The binder, a nanobody, covered a surface of an FeS cluster biogenesis domain-containing protein from Bacilli where aspartate-rich loops met hydrophobic side chains and a pair of helical tyrosines. All complex structures, and the binding effects judged from them, were computed rather than measured.

Target sequence: MVLKITAAAQEKIQKQMTTDQALLLDLNDGVGPFSKVGFCSLDTDFRLLIVPNDADLKSYTETFDSEMGPIHYKAYTADYFDGHEVLDLDEKRQVLTLVNNSGVVDNRVPIIVFDHEKITE

Starting binder sequence: QVQLVESGGGLVQPGGSLRLSCAASGFTSSTFRKLKMGWFRQAPGQGLEAVAAIIGIAGPAYYADSVKGRFTISRDNSKNTLYLQMNSLRAEDTAVYYCAARPFPGGGSFGNAYYWGQGTLVTVSS

Structure prediction before any mutation:
Amino acid sequence: MVLKITAAAQEKIQKQMTTDQALLLDLNDGVGPFSKVGFCSLDTDFRLLIVPNDADLKSYTETFDSEMGPIHYKAYTADYFDGHEVLDLDEKRQVLTLVNNSGVVDNRVPIIVFDHEKITE
Amino acid sequence: QVQLVESGGGLVQPGGSLRLSCAASGFTSSTFRKLKMGWFRQAPGQGLEAVAAIIGIAGPAYYADSVKGRFTISRDNSKNTLYLQMNSLRAEDTAVYYCAARPFPGGGSFGNAYYWGQGTLVTVSS
Repeated sequence: MVLKITAAAQEKIQKQMTTDQALLLDLNDGVGPFSKVGFCSLDTDFRLLIVPNDADLKSYTETFDSEMGPIHYKAYTADYFDGHEVLDLDEKRQVLTLVNNSGVVDNRVPIIVFDHEKITE
Repeated sequence: QVQLVESGGGLVQPGGSLRLSCAASGFTSSTFRKLKMGWFRQAPGQGLEAVAAIIGIAGPAYYADSVKGRFTISRDNSKNTLYLQMNSLRAEDTAVYYCAARPFPGGGSFGNAYYWGQGTLVTVSS
């Protein structure tokens, strides 16, 4: 499955990366080692995660092909996708958006950076 | 067009059990299974408290600390119905219980607005 990442979005993401990192498109639902936002309300969104390349990606078994290499995701979250996903930058708000042929999948996709000290097993 | 209808409230003694149901209409079955759904409650004179939630298709259930181990949230996608099993009920569980749903952002014609039921009263008293 392909995820198109626009040039503006690539630039935004790259500014937060160092060498030897992996990218995840994460639904912040509490499943997996990086999804640890607790119960608060019904307000959960997709996030773009930047994680160490050697991190255990347990629940993130699937990948998109993209301009920035593989983007890992949790298999069951593909139900939100139609195979024509585009990760774009909202220039006015300076946040990523996720869209496809059906419309807006998520209008606010924050970039979150993890290091080895922040990862919960 | 969208409607959430709670049922199953009533009067019960401390230590008793009740099962609440929330029937959803106006959603297709494919949309229903993707909803973020939960139960909220409001005791007289108090603010609204989140009780339990199911977020997305396969996400875990979440519970307020005050109900963990006593309440169980579940969902039957074939019936478009959300449940709350309430065991070991206490007087402080007395409240109006509301079912709520939020379609995922970009969820087509439903958007990201909250939908609420009318509420069902649970009274725990001897």

Residues were numbered sequentially along each chain, not by an antibody scheme. In the starting binder's CDR1, Arg33 formed a salt bridge with target Asp79, and Lys34 lay against target Asp79 and Tyr80. CDR2 contacted target Asp29, Gly30, Phe39 and the helical face, while CDR3 reached target Leu27, Leu42, Asp43 and Tyr80. Each variant was built from and compared with the parent sequence, meaning the best design up to that point.

Within the binder, the Gly38Asn/Ala61Thr replacements increased predicted affinity for the target. In CDR1, Gly38 had grazed target Leu42, whereas Asn38 grazed target Phe39; CDR2 position 61 made no steady contact with either side chain. Binder Phe104 gained contact with target Asp29 and lost it with Tyr80, and binder Pro60 left target Gly30. These small shifts did not clearly explain the gain. Both replacements were carried forward.

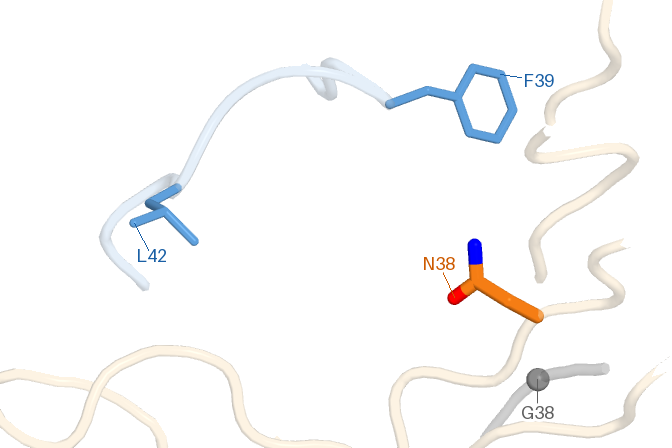
Gly38Asn is shown with the old residue in gray, the new side chain in orange, and target Phe39 and Leu42 in blue. Each close-up shows one of several predicted models, with close polar atoms joined by dashes; the discussion ignores those that don't recur across predictions.

For the Arg102Lys variant, the prediction was an impaired binder. Arg102 in CDR3 had formed a salt bridge with target Asp45, but lysine only brushed the target loop from Leu42 to Asp45. Positive charge alone was apparently insufficient, perhaps because the pairing needed arginine's longer reach and broad guanidinium group. The parent sequence was kept.

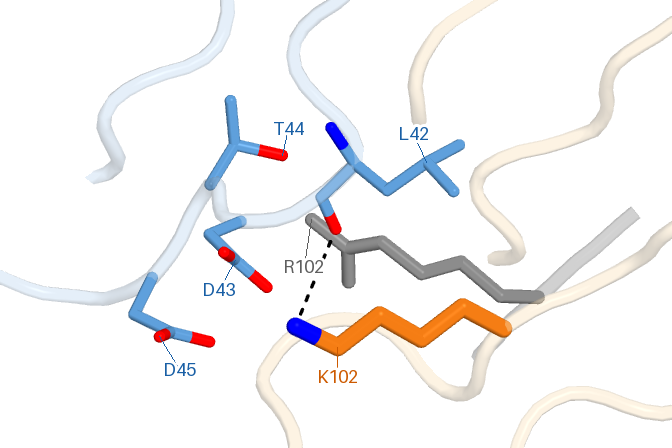
Arg102Lys is shown beside target Leu42, Asp43, Thr44 and Asp45.

With Arg33Lys/Lys36Glu/Pro105Met/Gly107Glu, the binder was predicted to hold the target far less firmly. It could not be placed reliably and was dropped. In the parent, binder Arg33 had paired with target Asp79, and binder Pro105 had nestled among target Asp45, Phe46, Tyr80 and Asp106; the other two positions made little contact. Adding glutamates near an acidic surface may have caused repulsion, although no replacement was isolated.

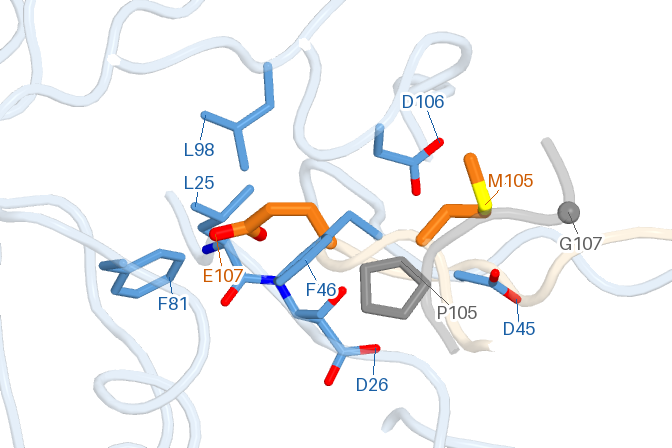
Gly107Glu and Pro105Met are laid onto the parent pose, near target residues including Asp45, Phe46 and Asp106.

The Ser109Pro replacement greatly decreased the binder's predicted affinity and was not retained. Ser109 in CDR3 had only skimmed target Asn107 and Arg108, yet the variant had no dependable binding orientation. Such light contact did not account for the loss. Proline restricts the backbone and lacks an amide hydrogen, so it may have distorted the loop.

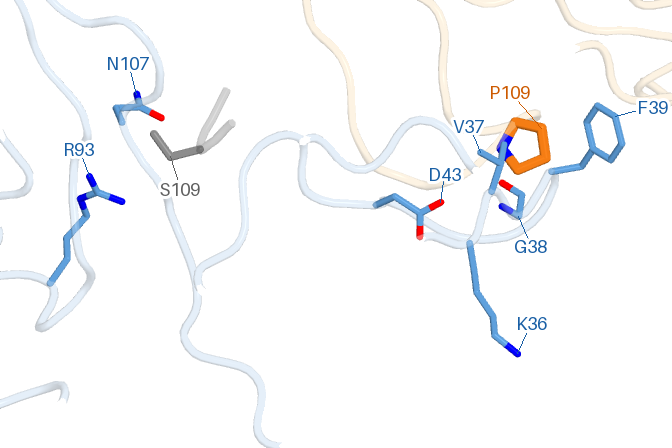
Ser109Pro is laid onto the parent pose, with target residues including Phe39, Asp43, Arg93 and Asn107.

The computed verdict on Gly106Ala was a weaker binder, and the parent sequence stood. Both glycine and alanine at this CDR3 position hydrogen-bonded to target Asp45 through the backbone, and binder Phe104 even gained a backbone hydrogen bond to target Tyr80. The contacts left the decline unexplained.

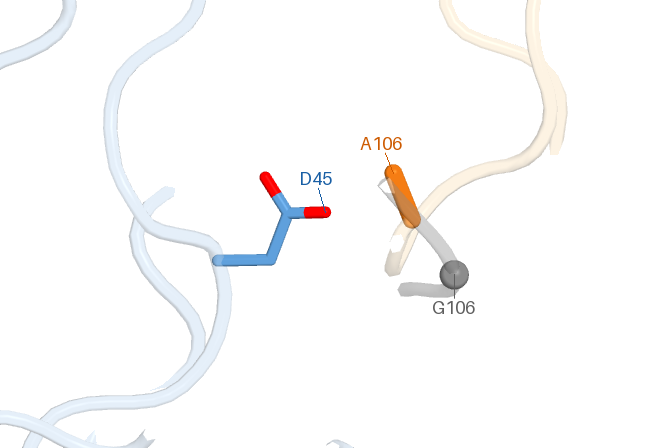
Gly106Ala is shown next to target Asp45.

With Ile55Asn, the binder's modelled hold on the target was much weaker. Ile55 in CDR2 had rested against target Asp29 and Val37, whereas the variant found no well-defined position and was discarded. Asparagine is similar in size but polar, which suggested that this spot relied on nonpolar packing.

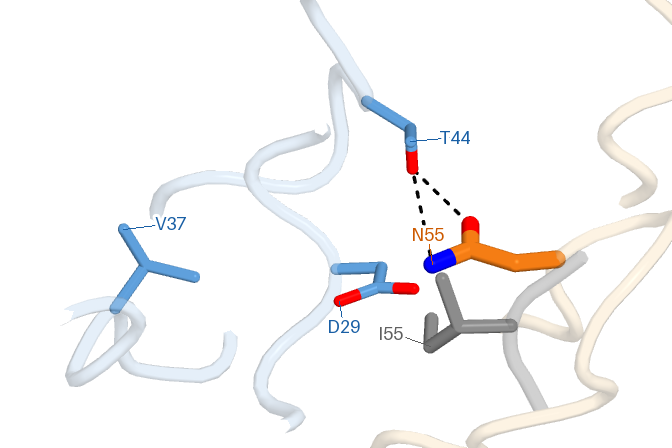
Ile55Asn is shown with target Asp29, Val37 and Thr44.

Within the binder, Lys36Arg/Pro60Ser/Phe104Ile/Ser109Pro sharply lowered predicted affinity. In the parent, binder Pro60 had contacted target Val31, and binder Phe104 had covered target Leu27, Asn28, Asp29 and Asp45, while binder Lys36 and Ser109 were peripheral. The variant gave no credible complex and was set aside. Because Ser109Pro had done the same alone, the result said little about its companions.

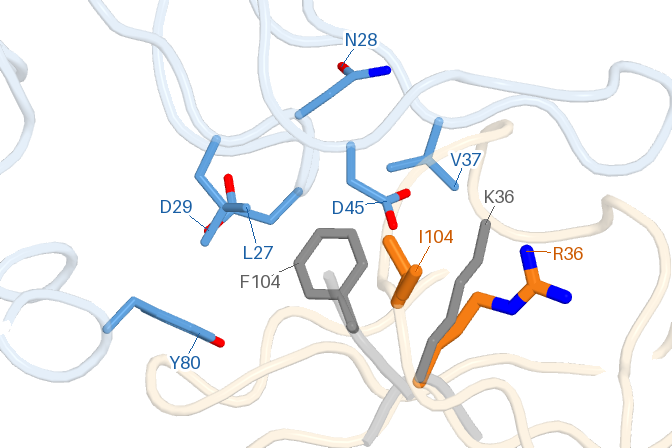
Phe104Ile and Lys36Arg are laid onto the parent pose, with target Leu27, Asn28, Asp29, Val37, Asp45 and Tyr80.

For Ala58Pro/Pro105Gly, the prediction was a severely impaired binder of uncertain placement, so the parent sequence remained. Ala58 in CDR2 had leaned on target Tyr76, and Pro105 in CDR3 on target Asp45, Phe46, Tyr80 and Asp106. Adding a proline to one loop and removing one from another could have reshaped either, and this variant did not separate the two effects.

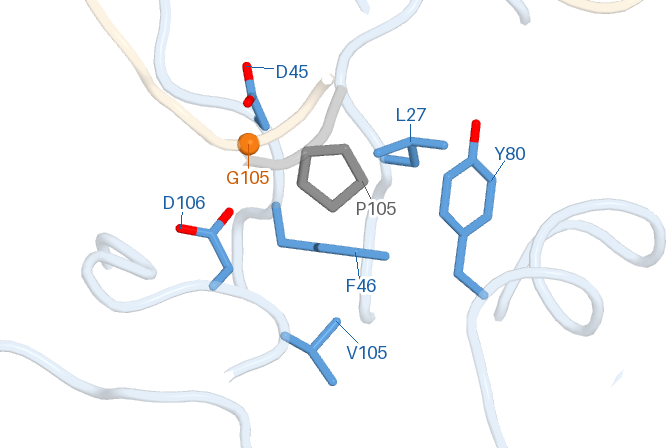
Pro105Gly is laid onto the parent pose, among target Leu27, Asp45, Phe46, Tyr80, Val105 and Asp106.

With Ile55Phe/Pro105Leu/Gly106Arg/Ser109Gly, the binder was expected to grip the target far less firmly. The replacements affected the packing of binder Ile55 and Pro105 and the residue, binder Gly106, whose backbone bonded to target Asp45. No reliable new contacts could be assigned, and the variant was dropped. Crowding by the larger side chains was one possible cause.

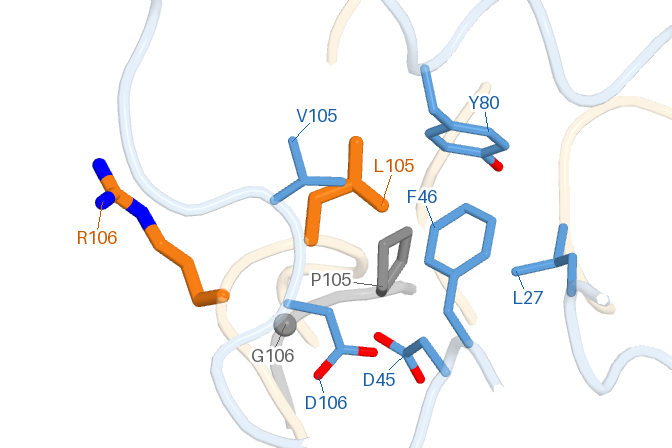
Pro105Leu and Gly106Arg are shown with target Leu27, Asp45, Phe46, Tyr80, Val105 and Asp106.

The Ile55Trp/Pro60Lys replacements in CDR2 greatly reduced computed affinity and were not kept. The original residues had lain against target Asp29, Val37 and Val31, but the variant's binding mode was unresolved. Both variants with an aromatic residue at binder position 55 had now fared badly, hinting at limited room, although each carried other replacements.

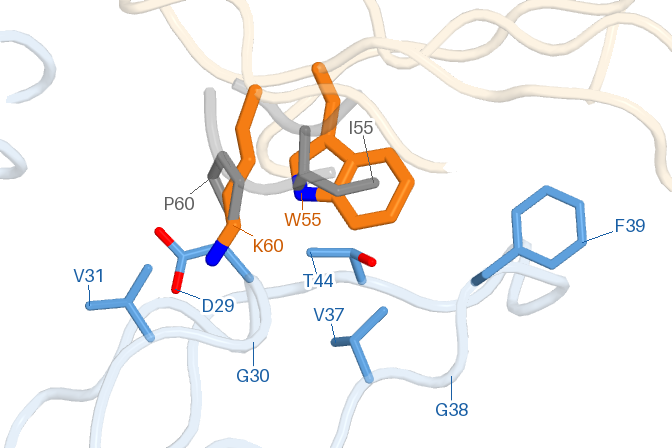
Ile55Trp and Pro60Lys are shown near target residues including Asp29, Val31, Val37 and Phe39.

The computed verdict on Pro105Gly/Gly106Arg was a roughly equivalent binder. Binder Gly105 exchanged proline's packing for a backbone hydrogen bond to target Asp45. Binder Arg106 formed a salt bridge with target Asp106 and hydrogen bonds to the target backbone at Asp43, Asn107 and Arg108, but it also approached the like charge of Arg108. Gains and costs may have cancelled, and the parent sequence was kept. Tolerance of Gly105 here pointed to Ala58Pro as the likelier problem in the earlier pair.

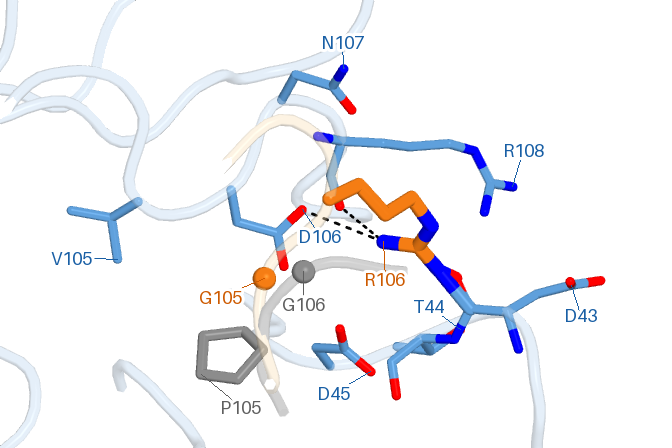
Pro105Gly and Gly106Arg are shown with target residues including Asp43, Asp45, Asp106, Asn107 and Arg108.

With Pro60Thr/Tyr62Thr/Phe104Ile/Gly108Ser, the binder was predicted to hold the target more firmly, in a shifted pose. In CDR2, Thr60 traded proline's contact with target Val31 for packing against target Asp29 and a hydrogen bond to its backbone, which proline could not donate. Binder Thr62 met target Val37, giving up tyrosine's contacts with Gly30 and Phe39. In CDR3, Ile104 moved to target Thr44, and Ser108 lightly touched target Asp43.

Elsewhere, binder Lys34 gained hydrogen bonds to target Asp79 and Tyr80, and binder Ile57 reached target Tyr76, although binder Arg102 lost its salt bridge. Better seating on the helical face may have outweighed that loss. No single replacement could be credited, and all four entered the parent sequence.

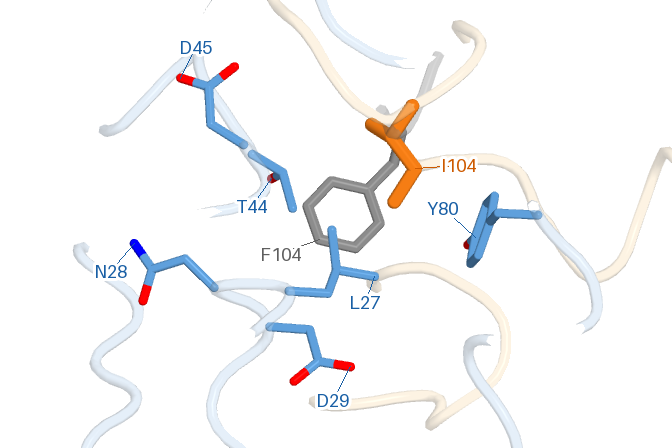
Phe104Ile is shown with target Leu27, Asn28, Asp29, Thr44, Asp45 and Tyr80.

Within the binder, Ala58Asn/Arg102Asn greatly decreased predicted affinity, leaving no trustworthy pose, and was rejected. Binder Ala58 had sat against target Tyr76, and binder Arg102 had hydrogen-bonded to the backbone of target Leu42. Asparagine may have been too bulky and polar for the first site, too short for the second, or both.

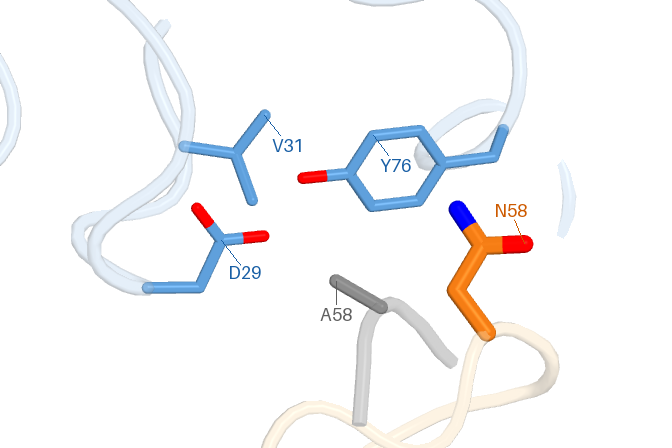
Ala58Asn is shown beside target Asp29, Val31 and Tyr76.

For Lys36Ser/Ile57Met, the prediction was a much poorer binder with no settled orientation. Lys36 in CDR1 had hydrogen-bonded to the backbone of target Ser41, and Ile57 in CDR2 had fitted against target Tyr76, Asp79 and Tyr80. Serine lacks lysine's reach and methionine is more flexible than branched isoleucine, so either could have contributed. Neither was retained.

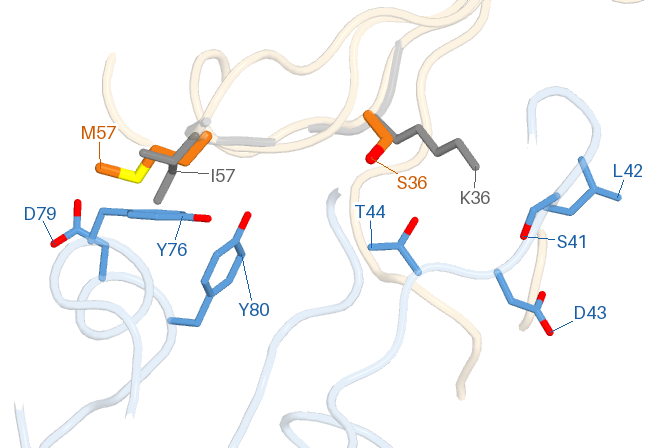
Ile57Met and Lys36Ser are laid onto the parent pose, with target residues including Ser41, Tyr76, Asp79 and Tyr80.

With Pro105Gly alone, the modelled binder held the target more firmly. The proline had contacted target Leu27, Phe46, Tyr80 and Asp106, whereas glycine made a backbone hydrogen bond to target Asp45. Binder Arg102 regained its salt bridge with that aspartate, binder Ile104 moved onto it from target Thr44, and the backbone of binder Ile57 bonded to target Tyr80. Glycine's flexibility and free amide probably helped CDR3 settle around the carboxylate. The replacement was carried forward; its earlier appearances had involved a different parent and accompanying replacements.

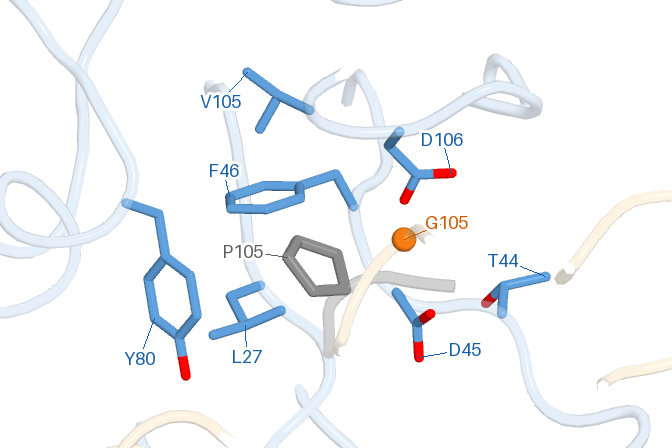
Pro105Gly is shown among target residues including Leu27, Thr44, Asp45, Phe46, Tyr80 and Asp106.

The Asn38Met/Ile55Leu replacements left predicted affinity essentially unaltered. Binder Met38 lay against target Phe39 and Leu42, where asparagine had scarcely reached Phe39. Binder Leu55 kept the contact with target Asp29 and added Val37 and Leu42, and binder Lys36 gained a salt bridge with target Asp45. The extra contacts brought no evident benefit, though the result fitted a preference for an aliphatic residue at binder position 55. The parent sequence was unchanged.

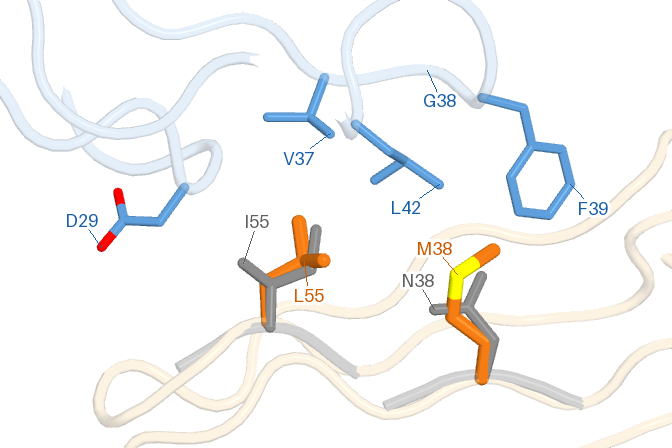
Ile55Leu and Asn38Met are shown with target Asp29, Val37, Gly38, Phe39 and Leu42.

The computed verdict on Gly56Met/Ile57Lys/Arg102Lys/Ile104Val was a greatly impaired binder, which could not be positioned with confidence and was discarded. In the parent, binder Gly56 had grazed target Tyr80, binder Ile57 and Ile104 had both pressed against that residue, and binder Arg102 had paired with target Asp45. Arg102Lys had already been unfavorable alone, and disturbed packing around the tyrosine may have compounded it.

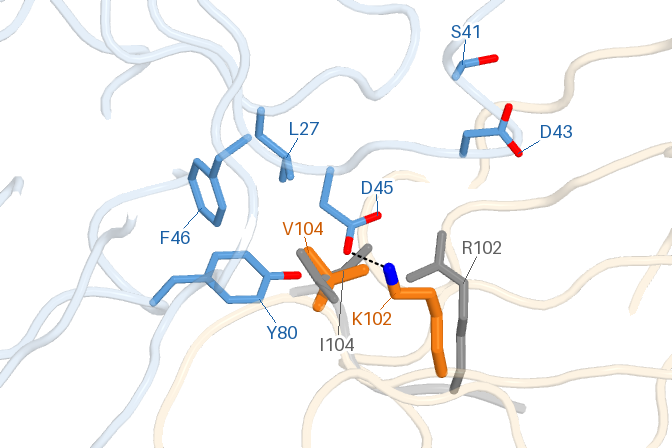
Ile104Val and Arg102Lys are shown with target Leu27, Ser41, Asp43, Asp45, Phe46 and Tyr80.

With Thr62Phe/Gly105Gln, the binder was predicted to hold the target less firmly. Binder Phe62 added target Val37 to threonine's contact with Phe39, binder Gln105 preserved the backbone hydrogen bond to target Asp45, and binder Ile104 gained target Leu27. These contacts did not account for the decline, and neither replacement was kept.

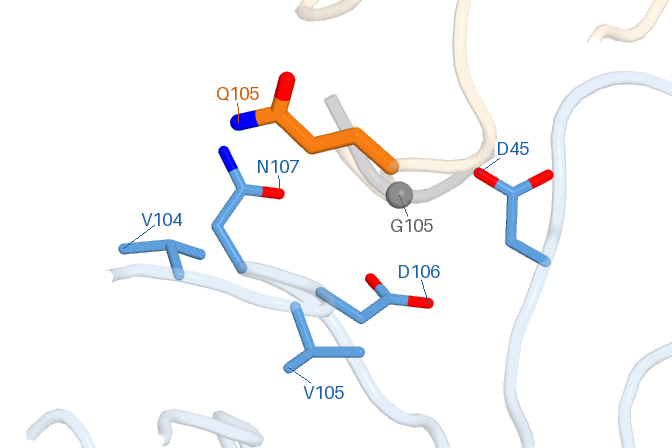
Gly105Gln is shown near target Asp45, Val104, Val105, Asp106 and Asn107.

The best design overall therefore carried Gly38Asn/Pro60Thr/Ala61Thr/Tyr62Thr/Phe104Ile/Pro105Gly/Gly108Ser. Its predicted binding was far better than that of the starting design, and its interface was modelled with moderate confidence.

Final binder sequence: QVQLVESGGGLVQPGGSLRLSCAASGFTSSTFRKLKMNWFRQAPGQGLEAVAAIIGIAGTTTYADSVKGRFTISRDNSKNTLYLQMNSLRAEDTAVYYCAARPIGGGSSFGNAYYWGQGTLVTVSS

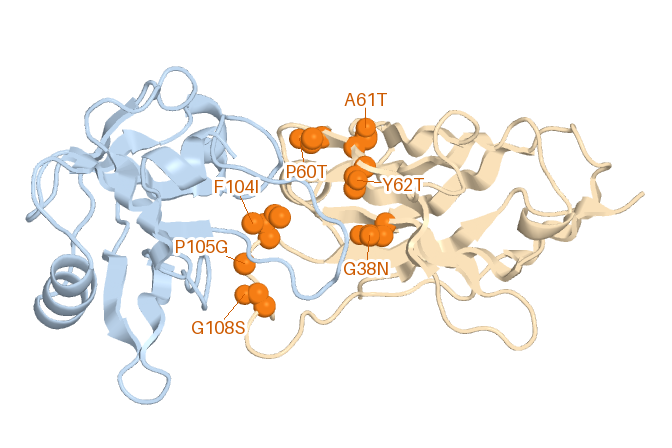
The whole final complex is shown with the target in pale blue, the binder in pale orange, and side chains that differ from the start as orange spheres.

Taken together, the predictions favored a binder that engaged three neighboring parts of the target. At the helical face formed by target Tyr76, Asp79 and Tyr80, the final binder used basic Arg33 and Lys34 for a salt bridge and hydrogen bonds, with branched Ile57 and small Ala58 for packing. Their individual importance remained an inference, since none was replaced alone. Around target Asp45, the favored CDR3 had arginine rather than lysine at 102, glycines at 105 and 106, and a hydrophobic residue at 104, where isoleucine also met target Phe46 and Tyr80. Along the loops bearing target Asp29 and Phe39, the predictions favored isoleucine or leucine at binder position 55 and, as part of a combined change, threonines at 60 and 62. Binder Ala50 and Ala53 also rested on target Phe39, and binder Phe110 on target Arg93.

The predictions argued most directly against asparagine at binder position 55, proline at 109, lysine at 102 and alanine at 106. Combined variants also cast doubt on aromatic residues at 55, proline or asparagine at 58, and added glutamates facing this acidic surface. Extra contacts did not reliably improve predicted binding, and the favored design relied on compact side chains and a CDR3 backbone able to hydrogen-bond with target Asp45.